# Tuning a minibinder against LigA

The target is the LigA protein from Kutzneria.

Target sequence: MSWSHGFDVVVGESQVLLNLTEHTVSALREGIGTLARYLDDGPQQSGGFKDRLMFKRERLELLDRLLPRVSDYSPMAQEFIDRRGNDLLVELLEAARRVLASIPDSGPVRYQLAGVDDWIRVLGQARLVWVPRGTPGDSRSGDPRLRNAGLFTELQGQLVTALRPELAAQLTG

Starting binder: MSEREKELKKLTEIFKEEVPEELKEDVDEFIKTGKFSKKLLKYVLYEAPLVIYVPFMELVDENK

This is the structural model for those sequences.
Amino acid sequence: MSWSHGFDVVVGESQVLLNLTEHTVSALREGIGTLARYLDDGPQQSGGFKDRLMFKRERLELLDRLLPRVSDYSPMAQEFIDRRGNDLLVELLEAARRVLASIPDSGPVRYQLAGVDDWIRVLGQARLVWVPRGTPGDSRSGDPRLRNAGLFTELQGQLVTALRPELAAQLTG
Amino acid sequence: MSEREKELKKLTEIFKEEVPEELKEDVDEFIKTGKFSKKLLKYVLYEAPLVIYVPFMELVDENK
Repeated sequence: MSWSHGFDVVVGESQVLLNLTEHTVSALREGIGTLARYLDDGPQQSGGFKDRLMFKRERLELLDRLLPRVSDYSPMAQEFIDRRGNDLLVELLEAARRVLASIPDSGPVRYQLAGVDDWIRVLGQARLVWVPRGTPGDSRSGDPRLRNAGLFTELQGQLVTALRPELAAQLTG
Repeated sequence: MSEREKELKKLTEIFKEEVPEELKEDVDEFIKTGKFSKKLLKYVLYEAPLVIYVPFMELVDENK
């Protein structure tokens, strides 16, 4: 069996096992770590004034991609966003933290099967760290942003195929 | 039909207006059946904001 594309997914009775290359682990830590950092409302790490301004700008750009504050939402949609938008971001942050915590220094990721949607959701939203919405990436790209986004897309697809068979049937139709 | 499923269908109908025009018929079918077309699933996984992703995926779970 070849794992040259960066990962292998094995489904057990109560757990999923992810066998990941170092390259894929690095991409996951960078992308999901950045997502979590931008979602976190806590104190920023030390750095110069320009570093802090750049971080704030990048954070606002990501938040806008996750929950667009567009004036073209309908009034009923905007009411829901006003009521639930922060909760959705907090839930995403918590899922991102659980995913990151599951990635060991060495060896496979072991993750509870009941929580697999954490991975599917986080992989989908963390792509926005590198690429605009609607860009699935390309793991064979020479562009590191497109390559990392492509790895997330491919891992997400494998998790859907292995763990959400009802959705997988819809993808292959 | 459960109260949660009714709520999710109403929410999905509200957010249908935010979905690209070419996918709106697919959303109507999704509301009726709880199943995505291929095009709609790709939109939900790759393009949709959280306010669409979360309730659409929850509606799938309610129809399992």

All structures and binding effects here are computed rather than measured.

## Step 1

Is mutating the binder's glutamate 18 to tyrosine, lysine 42 to glutamate and lysine 64 to leucine expected to increase affinity?

Result: Yes, an increase is expected, and this becomes the reference, the design that subsequent mutations build on. Tyr18 leaves LigA's Tyr73 to lie against Val70 and Ala77 and hydrogen-bond to Pro68's backbone, plausibly using both ring and hydroxyl. Glu42 only grazes the target, and Leu64 gives up a salt bridge to LigA's Glu166 but removes a positive charge near its Arg164. No mutation earns sole credit.

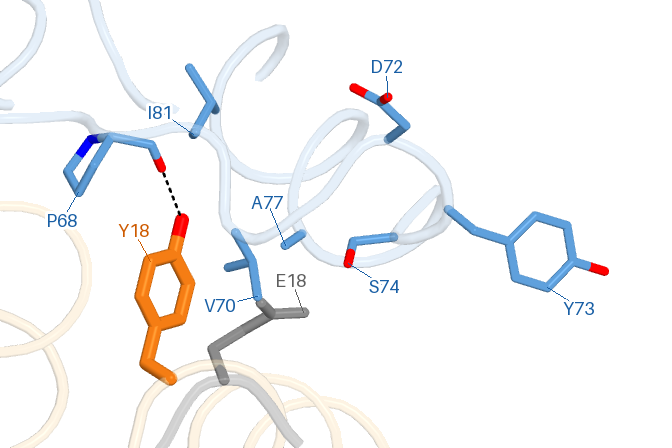
Glutamate 18 (old side chain, gray) to tyrosine (new, orange), with LigA's Pro68, Val70 and Ala77 (blue). Here and below, any dashes link polar atoms that lie close in one sampled model; some don't hold up in repeat predictions, and the text doesn't count them.

## Step 2

With tyrosine 18 to glutamate, glutamate 42 to lysine and glutamate 47 to lysine, would the binder hold on more firmly?

Result: No, much less firmly, by prediction. Position 18 trades LigA's Pro68 and Val70 for Tyr73 and Ser74, Lys47 settles against target Gly134, and Lys42 stays marginal. Binder Phe36 loses its backbone hydrogen bond to LigA's Gln170, which may contribute.

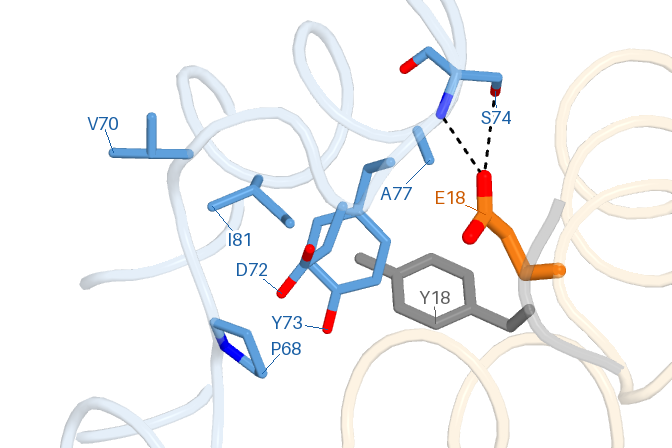
Tyrosine 18 to glutamate, with LigA's Tyr73, Ser74 and Ala77.

## Step 3

Would skipping glutamate 42 to arginine, alanine 48 to methionine and leucine 50 to glutamate mean missing a better binder?

Result: No, predicted binding declines sharply, and no reliable complex emerges. Leu50 normally nestles among LigA's Leu66, Leu67, Leu88 and Leu92, where burying a charge is probably costly.

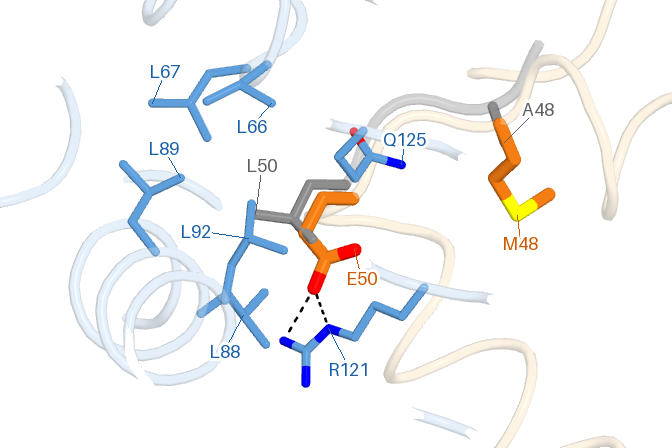
Leucine 50 to glutamate and alanine 48 to methionine, with LigA's Leu66, Leu88 and Leu92.

## Step 4

Does a variant with leucine 45, tyrosine 53 and proline 55 all mutated to phenylalanine outperform the reference?

Result: No, it is predicted to underperform badly. Phe45 and Phe53 keep their respective target neighbors, Val160 and Arg121, but Phe55 loses proline's contact with LigA's Phe80. Extra aromatic bulk apparently does not guarantee a closer fit.

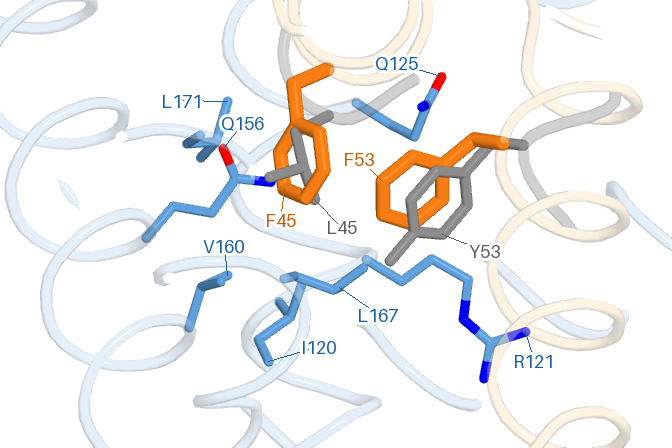
Leucine 45 and tyrosine 53 to phenylalanine, with LigA's Arg121 and Val160.

## Step 5

Should phenylalanine 36 to methionine, leucine 41 to phenylalanine and valine 54 to leucine raise affinity?

Result: No, a large decrease is expected, with the binder's placement uncertain. In the reference, Phe36 and Leu41 share LigA's Leu167, while Val54 meets its Leu88. All the replacements are hydrophobic, suggesting that shape matters too.

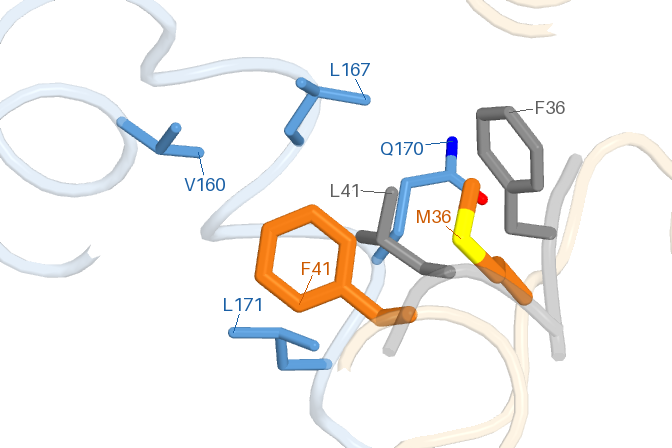
Leucine 41 to phenylalanine and phenylalanine 36 to methionine, with LigA's Leu167 and Leu171.

## Step 6

Would phenylalanine 36 to valine, leucine 41 to isoleucine and leucine 50 to lysine give a firmer hold?

Result: No, the predicted hold is far weaker, without a dependable binding arrangement. Lysine probably suits LigA's leucine pocket no better than glutamate, though reshaping the side chains against its Leu167 could also hurt.

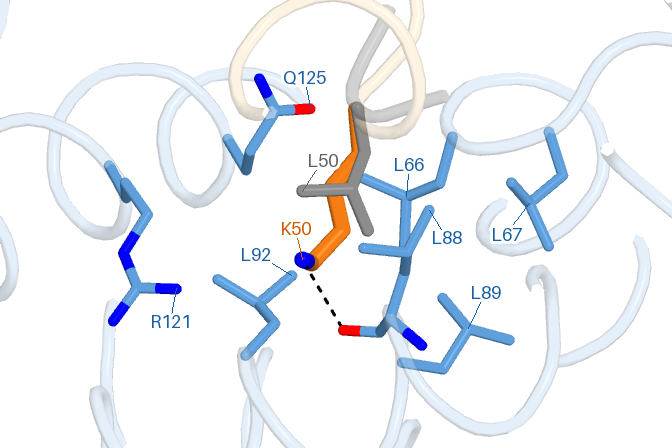
Leucine 50 to lysine, with LigA's Leu67, Leu88 and Leu92.

## Step 7

Would passing over glutamate 17 to methionine, lysine 35 to asparagine and tyrosine 53 to glutamate cost us a better binder?

Result: No, computed binding falls steeply. Met17 adds contacts with LigA's Ser74 and Ala77, but neighboring binder Tyr18 loses that alanine. Asn35 makes no lasting contact. Glu53 hydrogen-bonds to target Gln125, perhaps a poor exchange for tyrosine's packing against Arg121.

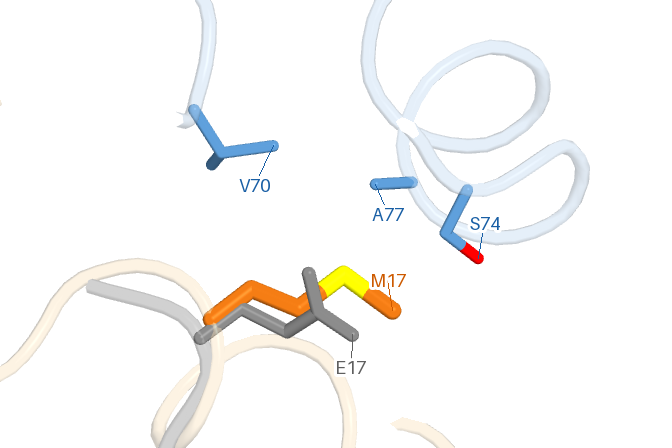
Glutamate 17 to methionine, with LigA's Val70, Ser74 and Ala77.

## Step 8

Do leucine 41 to alanine, proline 49 to lysine and leucine 50 to glutamine beat the reference?

Result: No, predicted binding is far poorer, and the binder cannot be placed reliably. Even an uncharged polar residue may be unwelcome in the leucine pocket. However, the variant also shortens the side chain covering LigA's Leu167 and Leu171 and removes the proline against its Pro68.

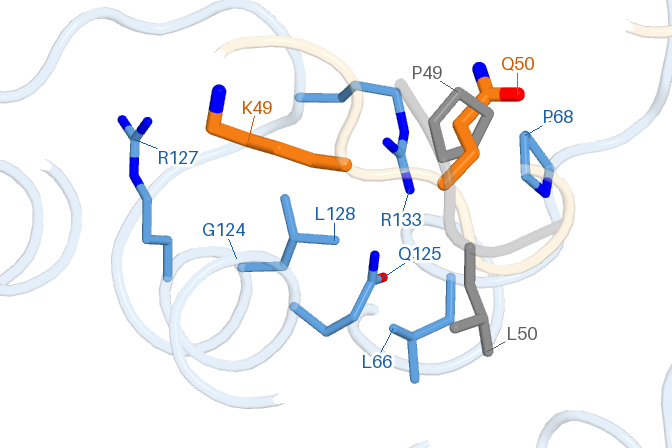
Leucine 50 to glutamine and proline 49 to lysine, with LigA's Leu66, Pro68 and Arg133.

## Step 9

Are tyrosine 18 to glutamate, glutamate 47 to lysine and proline 55 to isoleucine expected to increase affinity?

Result: Yes, an increase is expected, making this the new reference. Glu18 keeps LigA's Val70 and hydrogen-bonds to its Ser71 and Ser74, whose hydroxyls suit a carboxylate. Lys47 meets target Gly134, and Ile55 inherits proline's contact with Phe80.

This design differs from step 2's only in having Glu42 and Ile55, so one or both must matter. Isoleucine may offer a better hydrophobic fit or a steadier helix.

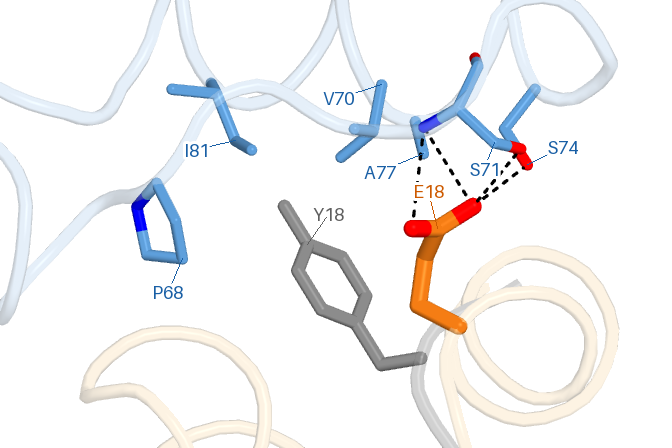
Tyrosine 18 to glutamate, with LigA's Val70, Ser71 and Ser74.

## Step 10

Would glutamate 17 to valine, leucine 50 to glutamine and isoleucine 55 to histidine tighten the grip?

Result: No, the modelled grip is much looser, with no trustworthy structure of the complex. Glu17 hardly touches LigA, so likelier causes are the more polar side chains facing its leucine pocket and Phe80.

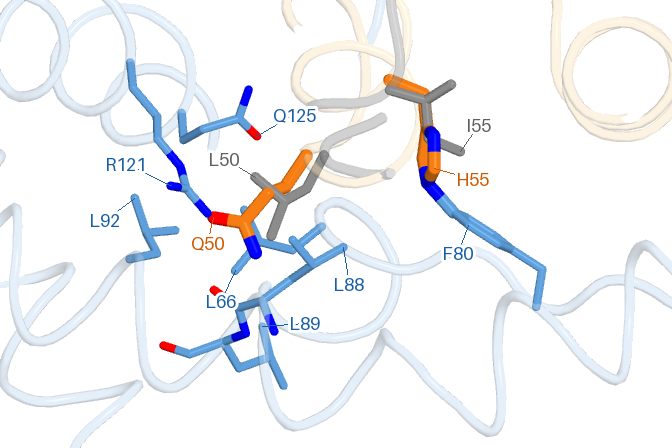
Leucine 50 to glutamine and isoleucine 55 to histidine, with LigA's Phe80, Leu88 and Leu92.

## Step 11

Would omitting isoleucine 14 to tryptophan, glutamate 18 to lysine and alanine 48 to leucine mean overlooking a better binder?

Result: No, predicted binding drops greatly, and the docking is uncertain. Tryptophan may crowd LigA's Met76 and Ala77, where isoleucine fits, and lysine's charged side chain cannot accept hydrogen bonds from the target's serines.

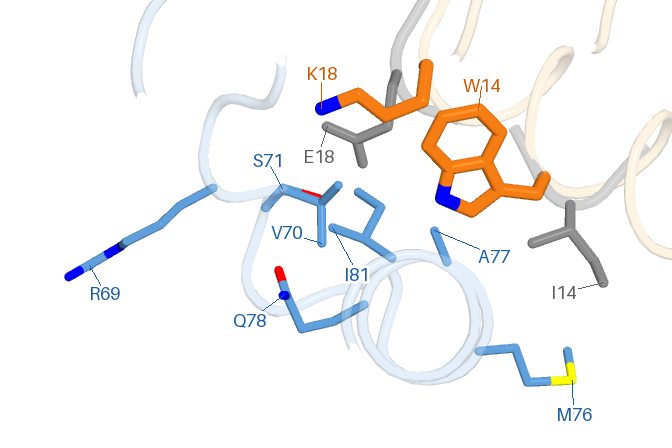
Isoleucine 14 to tryptophan and glutamate 18 to lysine, laid onto the reference's pose, with LigA's Ser71, Met76 and Ala77.

## Step 12

Do leucine 11 to isoleucine, phenylalanine 36 to methionine and methionine 57 to alanine improve on the reference?

Result: No, the variant is predicted to fall far short. Ile11 retains LigA's Phe80, but Met36 and Ala57 merely brush its Leu167, and binder Leu41 loses target Leu171. Thinner coverage of this hydrophobic patch is the likely problem.

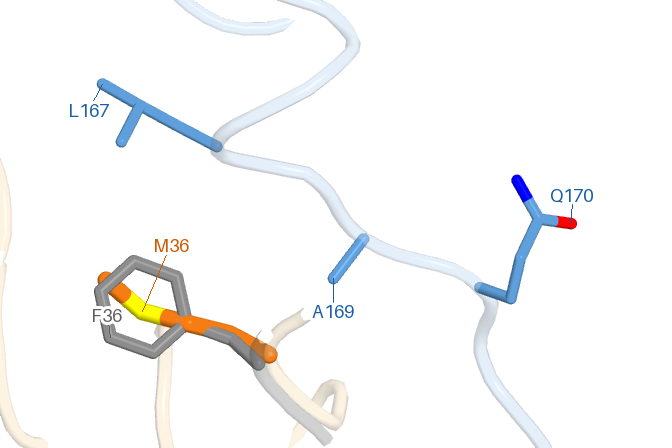
Phenylalanine 36 to methionine, with LigA's Leu167 and Gln170.

## Step 13

Should lysine 38 to threonine, tyrosine 46 to glutamine and proline 49 to glutamine increase affinity?

Result: No, a large decrease is expected. The glutamines preserve contacts with LigA's Thr153 and Pro68, and Gln49 adds a hydrogen bond to its Tyr73. Yet the shorter Thr38 scarcely reaches target Leu171, and binder Glu18 loses its serine hydrogen bonds, possibly outweighing that gain.

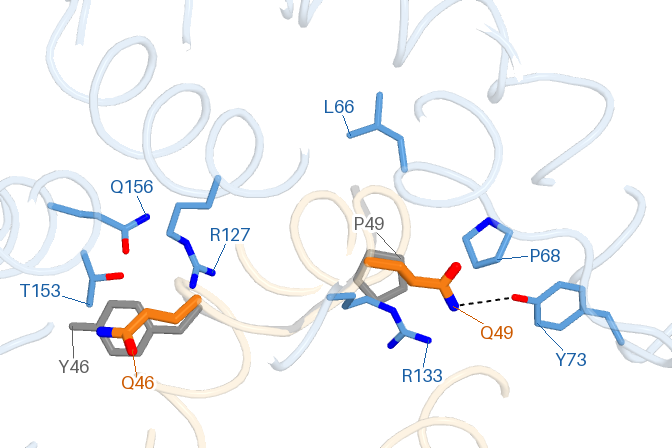
Tyrosine 46 and proline 49 to glutamine, with LigA's Pro68, Tyr73 and Thr153.

## Step 14

With phenylalanine 15 to tyrosine, phenylalanine 36 to tyrosine and tyrosine 53 to asparagine, would the binder hold tighter?

Result: No, a much weaker hold is predicted. Tyr15 loses LigA's Phe80 and Ile81, and Tyr36 loses its Leu167. Asn53 replaces packing against target Arg121 with a hydrogen bond. Lost nonpolar contact plausibly explains the decline.

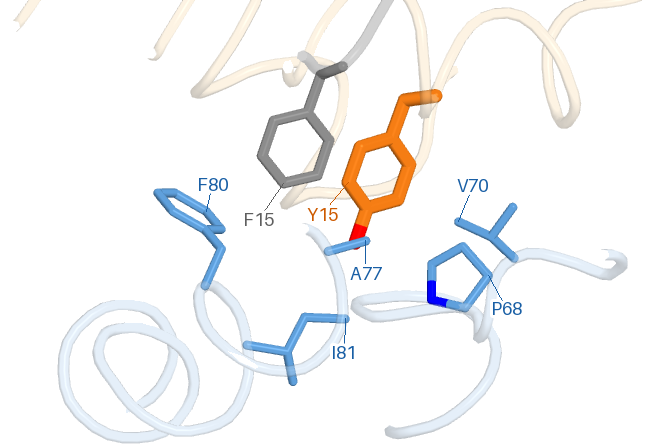
Phenylalanine 15 to tyrosine, with LigA's Ala77, Phe80 and Ile81.

## Step 15

Would leaving out isoleucine 14 to valine, phenylalanine 15 to lysine and phenylalanine 36 to tyrosine forfeit a better binder?

Result: No, computed binding declines heavily. Tyr36 keeps LigA's Leu167 this time, which points toward the binder's first helix. There, Val14 shifts to target Phe80, while charged Lys15 abandons the nonpolar patch that phenylalanine covers.

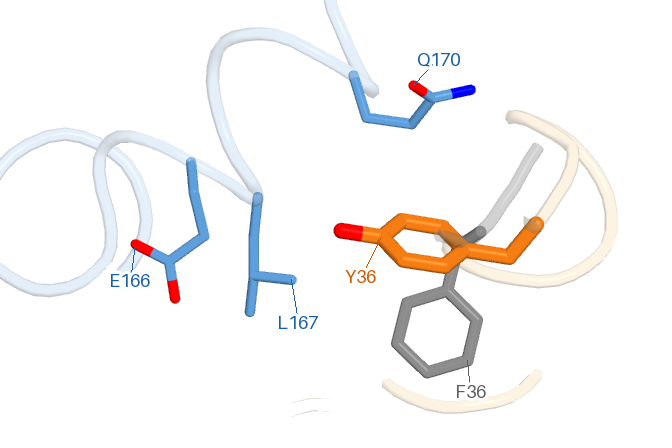
Phenylalanine 36 to tyrosine, with LigA's Leu167 and Gln170.

## Step 16

Do isoleucine 14 to leucine, glutamate 17 to arginine and lysine 38 to alanine outperform the reference?

Result: No, predicted binding is far worse. Leu14 gains LigA's Phe80, Arg17 reaches its Met76, and Ala38 retains its Leu171. However, binder Phe15 loses target Ala77, Phe80 and Ile81, suggesting that the new contacts displace a more valuable ring.

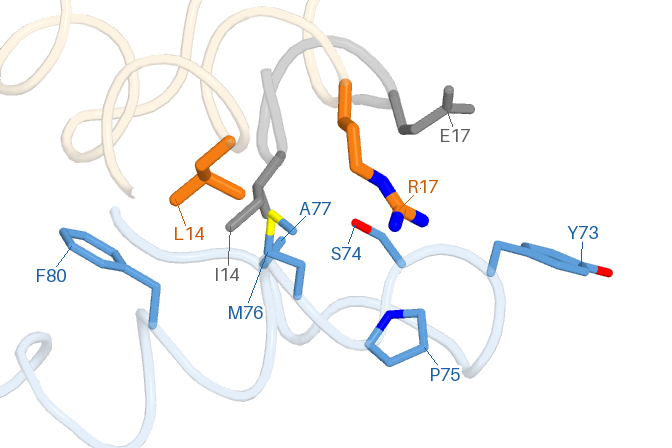
Isoleucine 14 to leucine and glutamate 17 to arginine, with LigA's Met76, Ala77 and Phe80.

## What LigA wants from a binder

The best design comes from step 9: MSEREKELKKLTEIFKEEVPEELKEDVDEFIKTGKFSKKLLEYVLYKAPLVIYVIFMELVDENL

It carries lysine 42 to glutamate, glutamate 47 to lysine, proline 55 to isoleucine and lysine 64 to leucine. Its interface is confidently modelled, and its predicted binding is far better than the starting design's.

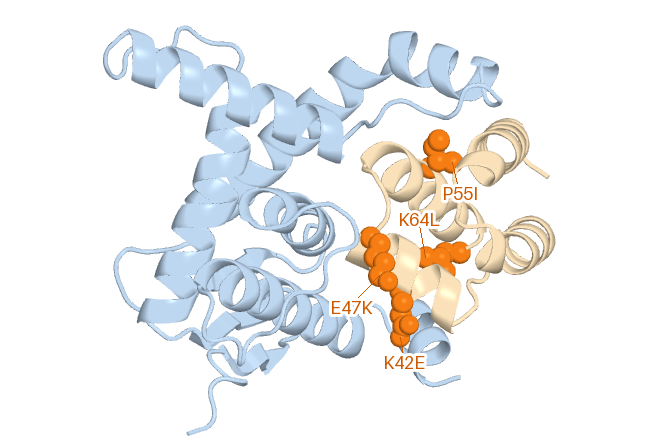
The final complex, with LigA pale blue, the binder pale orange and side chains that differ from the start as orange spheres.

Because mutations are tested in groups, individual preferences remain inferences. The predictions favor Leu50 in LigA's leucine pocket; Ile14, Phe15 and Ile55 along the target's Met76 to Ile81 stretch; and Phe36, Leu41 and Met57 around its Leu167. Beside these hydrophobic anchors, they favor Tyr53 against target Arg121 and, when Glu42 and Ile55 are present, a hydrogen-bonding Glu18 by LigA's serines. They disfavor charged or polar residues at binder positions 15 and 50, and swaps that disturb the anchors' fit, even those that stay hydrophobic or add contacts nearby.